# Mutating a nanobody against a Bacillaceae HPr family phosphocarrier protein

The target is an HPr family phosphocarrier protein from Bacillaceae.

Target sequence: MILSQIIVNIPRGLQARNTCRLYVIASSFECNIHIIYKGITCEMDLMDIMNLNVLERDELTLVANGKDEKDAISTLKKFLSEGKFSFNNN

Starting nanobody, numbered sequentially along the chain: QVQLVESGGGLVQAGGSLRLSCAASRSISSFIDMGWYRQAPGKQRELVADIFVNGVIYYADSVKGRFTIARDNAKNTAYLQMNSLKPEDTAVYYCNAFEDNEVGNELWGQGTQVTVSS

Computed backbone of the complex, before any changes:
């Protein structure tokens, strides 16, 4: 299990399309992933994440637990911090 | 280098229909999503519709039930069918895509003008 504190630095934060992108990217991993934001624990569910209303420059904690937890945290942190992602391909 | 080419814009009467197309210069099967933004004069750009590789579809509340987005991987093209058009739909419509890329993930079309007259 890995916990990572992340400052969200994507334009408009986690609103609408950015939330959907986060959800789709996170769904590519097998580990369990959830968000802690302002004391609220939120599962990786599209509507629940939208309802958090995470803004640009807000801080959240990602929690990943499973075989691919390291890759999940690395990828999602890059997306949330820079608006970029790259899957590692073999 | 991937390019997005938009077409299908124009002038239409209120209540009419238009179909926007966004053709990619290569396969779109690896794109996370494709969609449209629109920007009216003096307003901020807003997301109108977006279709994701896993089948999830998003519509802005202002266009739900009137606009339909689809993608055709065989033609490397996304479509926005716009029905029951209103003057407030008047804007430049920009195709956008998000792909797995180390340098830059966002792709943008040139924009196509949609004008709805009363």

Every structure and binding effect here comes from prediction, not laboratory measurement.

## D33N+D50G+E99L+V103Y

For this mutant, predicted affinity falls steeply from the starting design's. The binder's D33 (CDR1) and D50 (CDR2) normally form salt bridges with target R21 and R17 respectively, while E99 and V103 (CDR3) only graze the target. The mutant cannot be placed reliably. Losing both acidic partners is the likeliest cause, though none of the mutations is isolated.

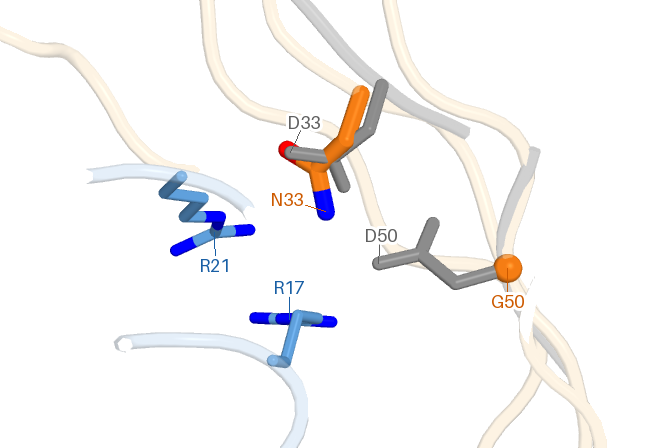
D33N and D50G overlaid on the earlier pose near target R17 and R21, with old side chains gray, new ones orange and target residues blue. Dashes in these pictures mark polar contacts in a single prediction; the discussion ignores those that don't recur across predictions.

## G104D

The predicted outcome of G104D is a gain in binding. Neither residue at this CDR3 position holds a steady target contact. Elsewhere, binder N101 gains a backbone hydrogen bond with target F85, while framework L47 loses contact with target R17. Replacing flexible glycine may steady the loop. This becomes the best design so far.

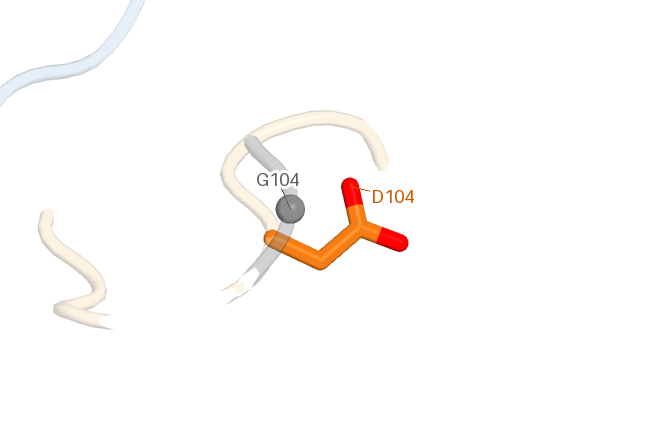
G104D, with no target residue close enough to draw.

## F52D+N54D+D100S+E102R

Against the best design so far, this mutant is predicted to bind far more poorly, and its placement is uncertain. In CDR2, F52 normally rests against target C20, R21 and V24, with N54 also on V24. In CDR3, D100 lies along target F85 to F87, and E102 is peripheral. Two new charges beside a valine are plausibly costly.

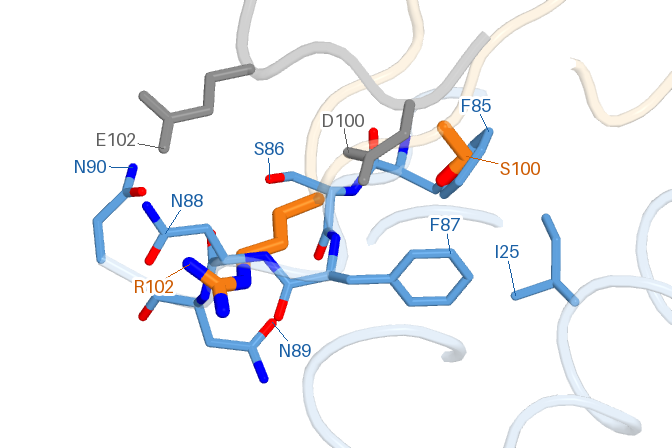
D100S and E102R overlaid on the earlier pose near target F85, S86, F87 and N88.

## F98L

F98L comes out far worse than the best design so far in predicted binding. The CDR3 phenylalanine sits against target R21, F79 and F85, and with leucine no dependable complex emerges. The smaller side chain may fill this aromatic patch poorly with the loop as it stands.

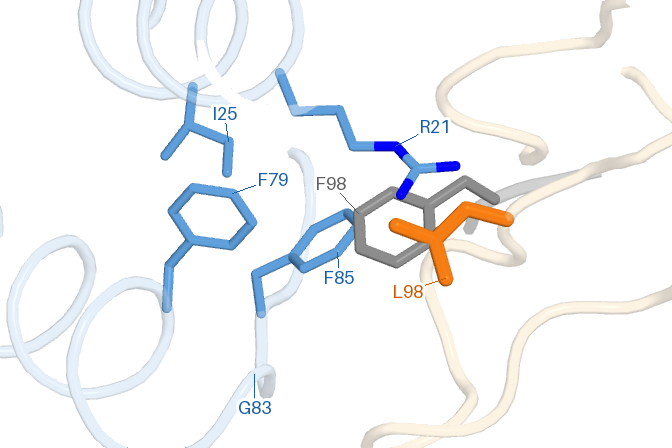
F98L near target R21, I25, F79 and F85.

## F52I+N96A+D100L+E102Y

In this binder, these mutations sharply reduce predicted binding and leave the pose unresolved. They remove the F52 ring from target C20, R21 and V24, and D100's hydrogen bond to the target F87 backbone. N96 (CDR3) and E102 have only light contacts to lose. Either larger change could be responsible.

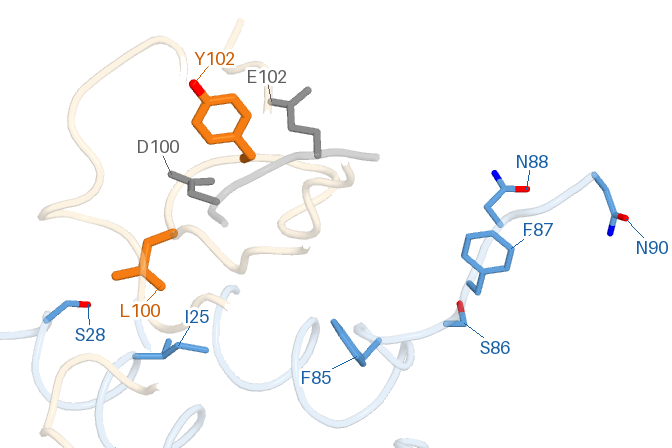
D100L and E102Y near target F85, S86, F87 and N88.

## E99P

Put simply, E99P is predicted to make the binder stick less tightly. Glutamate only brushes target F85 and proline makes no steady contact, yet the pose shifts, perhaps because proline restricts the backbone. Binder D33, L47 and D50 gain contacts with target R17, but N54 leaves V24, N105 leaves K84, and D100 loses its bond to F87.

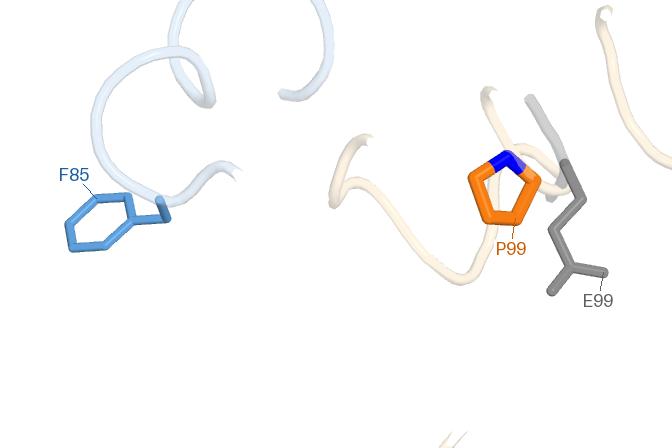
E99P near target F85.

## D100S

For D100S, predicted affinity holds about steady. Serine keeps the contacts with target F85 and F87, including the backbone hydrogen bond, while dropping S86. Binder F52 also reaches target R17. A small polar residue seems sufficient here, but the mutation is not kept.

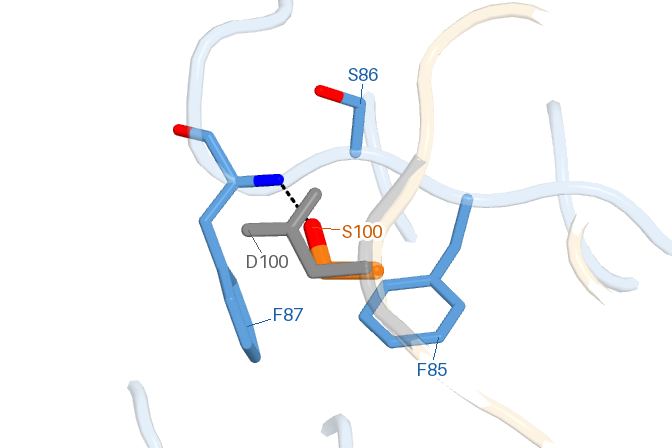
D100S near target F85, S86 and F87.

## I32T

The predicted outcome of I32T is a large loss of binding. This CDR1 isoleucine nestles against target R21, V24, I25 and F85, and the threonine mutant has no trustworthy pose. A shorter side chain bearing a hydroxyl probably suits that greasy surface badly.

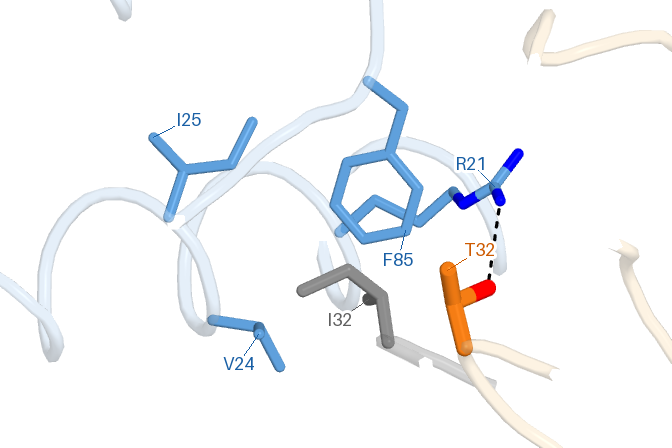
I32T near target R21, V24, I25 and F85.

## D33K+V53I+F98K+E102L

Against the best design so far, this combination is predicted to bind much more weakly, with no settled pose. Lysines replace both the acid paired with target R21 and the ring beside it, so charge repulsion is a reasonable suspect. V53 (CDR2) and E102 only skim the target.

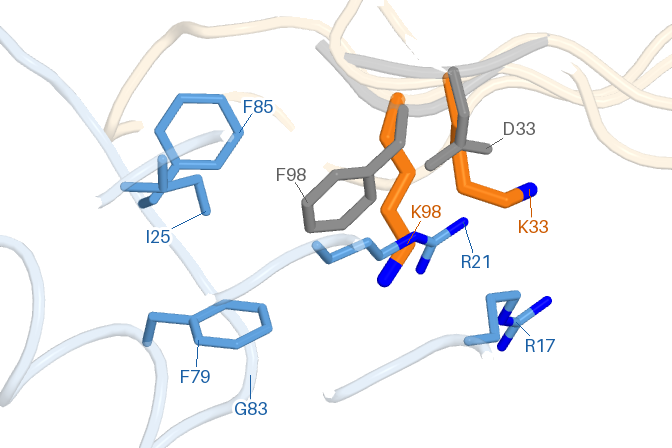
F98K and D33K overlaid on the earlier pose near target R17, R21, F79 and F85.

## F98E

F98E comes out worse than the best design so far in predicted binding, and its placement is unreliable. Glutamate could in principle pair with target R21, but it is a poor substitute for a ring against target F79 and F85.

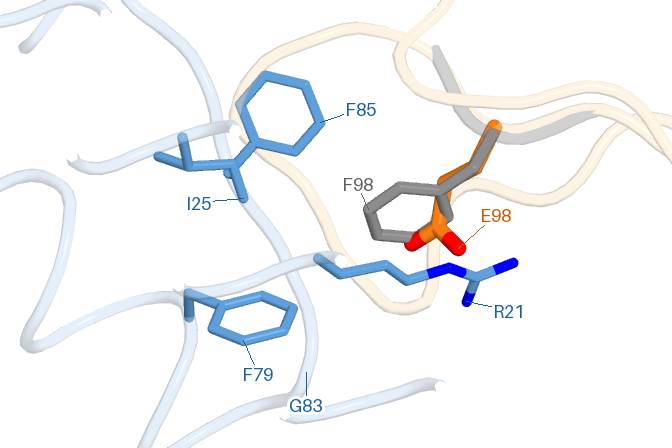
F98E overlaid on the earlier pose near target R21, F79 and F85.

## V103Q

In this binder, V103Q does little to predicted binding. Valine and glutamine both just graze target K84, so this position seems to contribute little in the current pose. Valine stays.

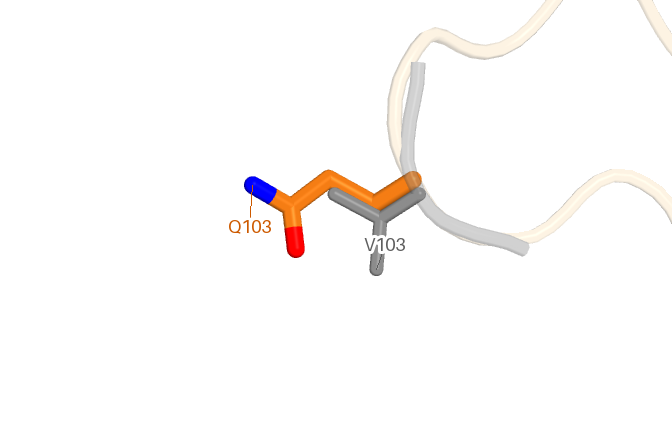
V103Q, with no target residue close enough to draw.

## V56I+F98L+N105D+E106Q

This mutant is expected to stick less tightly, and its pose is unclear. Besides the F98 ring, it changes two other CDR3 contacts: N105, which hydrogen bonds to the target F85 backbone, and E106, which forms a salt bridge with target R21. V56 (CDR2) only brushes target C20. F98L is damaging alone, so the others' effects are hard to read.

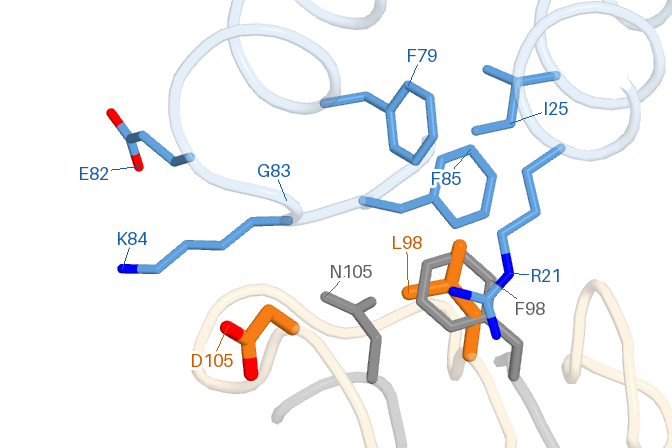
F98L and N105D near target R21, F79, K84 and F85.

## N105T

For N105T, predicted affinity declines. Threonine still touches target K84 and F85, but both it and binder N101 lack the earlier hydrogen bonds to the F85 backbone. New contacts with target R17 and K78 apparently do not compensate, suggesting that asparagine's amide helps anchor the loop.

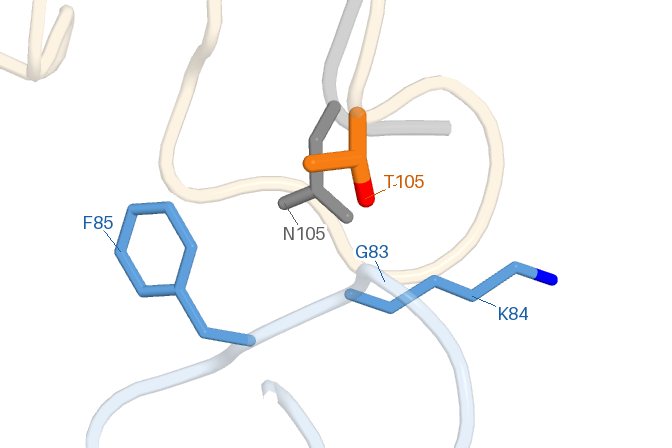
N105T near target G83, K84 and F85.

## I32V+N54V+E99L+D100L

The predicted outcome of this set is a loss of binding. V32 keeps target R21 and V24 but no longer reaches I25 or F85. L100 trades the target's F85 to F87 stretch for I25, V54 stays on V24, and L99 makes no steady contact. Binder F52, N101 and N105 also lose contacts, so the damage looks widely spread.

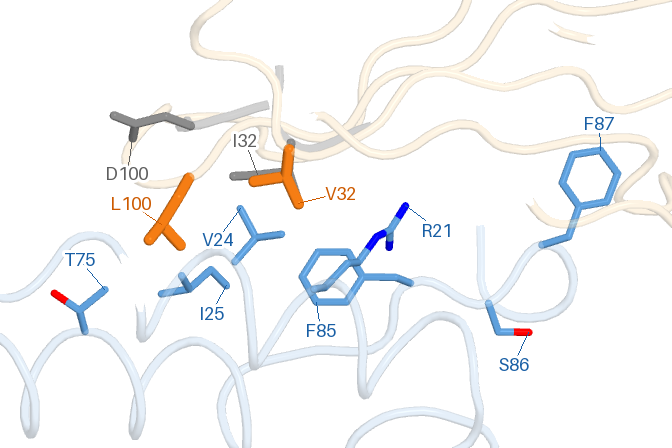
I32V and D100L near target V24, I25, F85 and F87.

## I32F+F52V+N96T+E106Q

Against the best design so far, this mutant is predicted to be a far poorer binder, with no credible pose. Position 32 grows and position 52 shrinks on the surface around target V24, while N96 changes and E106 loses its charge near target R21. Poor fit and a lost salt bridge could both contribute.

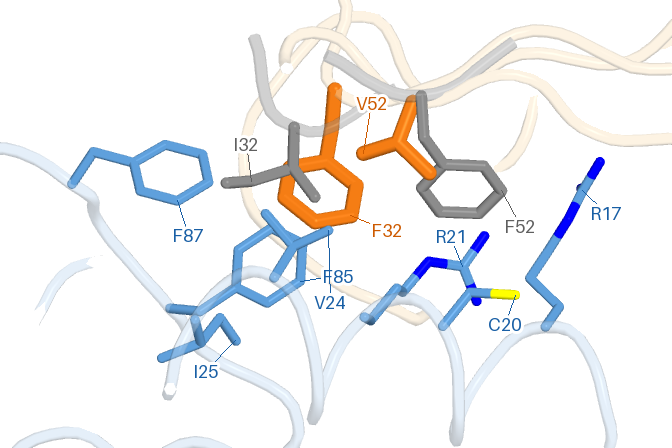
I32F and F52V near target C20, R21, V24 and I25.

## S29D+F98L+E99P+D100S

This combination comes out far better in predicted binding and becomes the best design so far. The pose shifts. L98 touches target R21, F79 and F85 just as phenylalanine did, while D29 (CDR1), P99 and S100 make no steady contact. Binder R45 gains target F87, N96 bonds to R17, and D33 presses against R21. Binder I32 and N101 lose their contacts with F85, and N54 loosens from V24.

Individually, F98L and E99P are predicted to hurt and D100S is neutral, while S29D is untested alone. The mutations may together reshape CDR3 so that leucine fits, but no single one earns the credit.

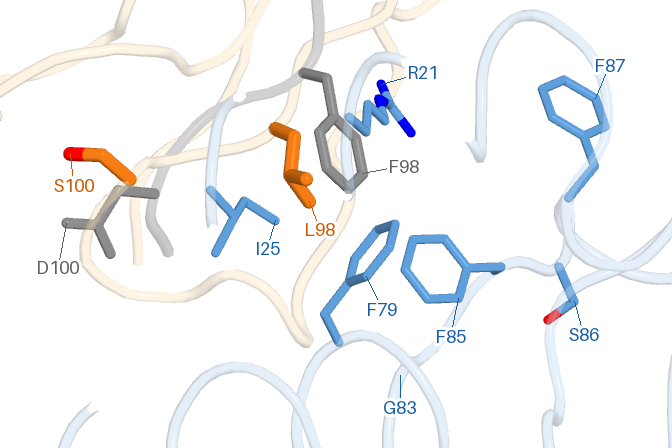
F98L and D100S near target R21, F79, F85 and F87.

## L98A

In this binder, L98A greatly reduces predicted binding. Alanine loses target F79 and F85 and hardly reaches R21. Binder V103, D104 and E106 also lose contact with target T75, K78 and F85 respectively, which suggests that bulk at 98 supports the surrounding loop.

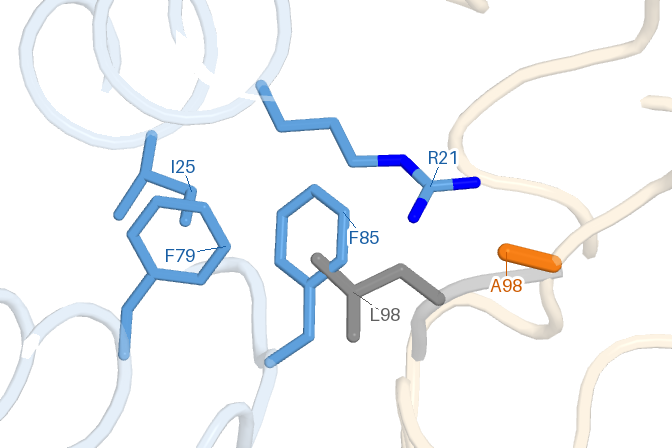
L98A near target R21, I25, F79 and F85.

## G35R+D50R+L98F+D104P

Put simply, this mutant is expected to stick far less tightly, and it cannot be positioned with confidence. D50R turns target R17's salt bridge partner into a like charge, and G35R adds bulk at a non-contacting CDR1 position. Proline lacks the amide hydrogen that may serve D104's backbone bond with target K84. The effect of restoring F98 cannot be separated from these.

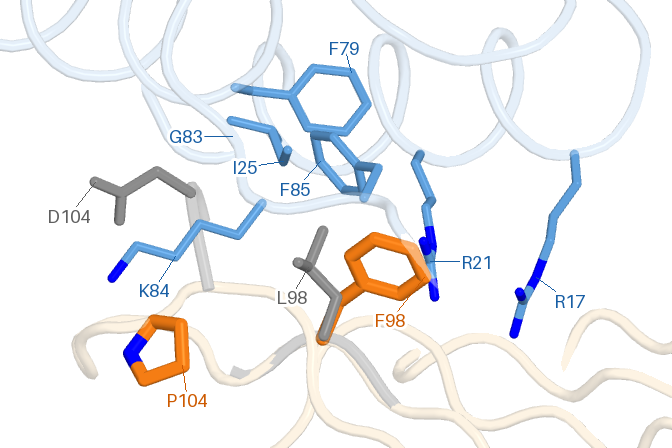
L98F and D104P overlaid on the earlier pose near target R21, F79, K84 and F85.

## D50E+N54P+N96D+L98I

For this mutant, predicted affinity drops steeply and the pose is uncertain. It lengthens the acid paired with target R17, replaces N96's hydrogen-bonding amide near R17 and R21, changes the branching at 98, and puts proline at lightly contacting position 54. The contacts single out no cause, though extra negative charge is evidently not enough.

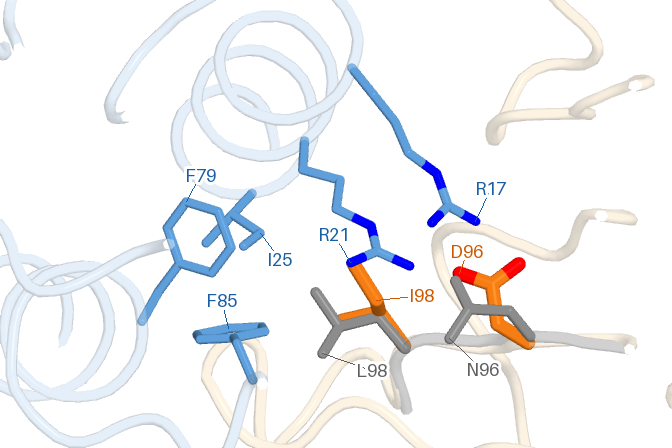
L98I and N96D overlaid on the earlier pose near target R17, R21, F79 and F85.

## The best design and what the target wants

The best design carries S29D+F98L+E99P+D100S+G104D and is predicted to bind far better than the starting nanobody.

Final sequence: QVQLVESGGGLVQAGGSLRLSCAASRSIDSFIDMGWYRQAPGKQRELVADIFVNGVIYYADSVKGRFTIARDNAKNTAYLQMNSLKPEDTAVYYCNALPSNEVDNELWGQGTQVTVSS

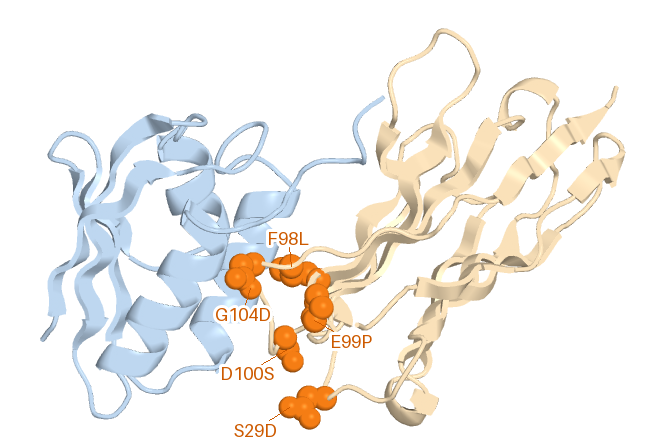
The final complex, with the target pale blue, the binder pale orange and side chains that differ from the start as orange spheres.

The predictions favor acidic and polar partners for the target's helical R17 and R21. Binder D33 and E106 form salt bridges with both, D50 pairs with R17, and N96 and framework Y37 add hydrogen bonds. Avoid neutralizing or reversing these acids, bearing in mind that they were only changed alongside other mutations.

They also favor well-fitted hydrophobic side chains: I32 against target V24 and I25, F52 against C20 and V24, and a large nonpolar residue at 98 against F79 and F85. Avoid threonine at 32, and alanine or charges at 98. In the final pose, V103 also meets target I25, T75, K78 and F79, while framework R45, Y94 and W108 surround target F87.

Finally, CDR3 seems to work as a unit. The predictions favor aspartate over glycine at 104 and, in the earlier pose, asparagine over threonine at 105. L98 and P99 are favored only within the full combination, so a mutation that costs predicted binding alone can still belong in a better design.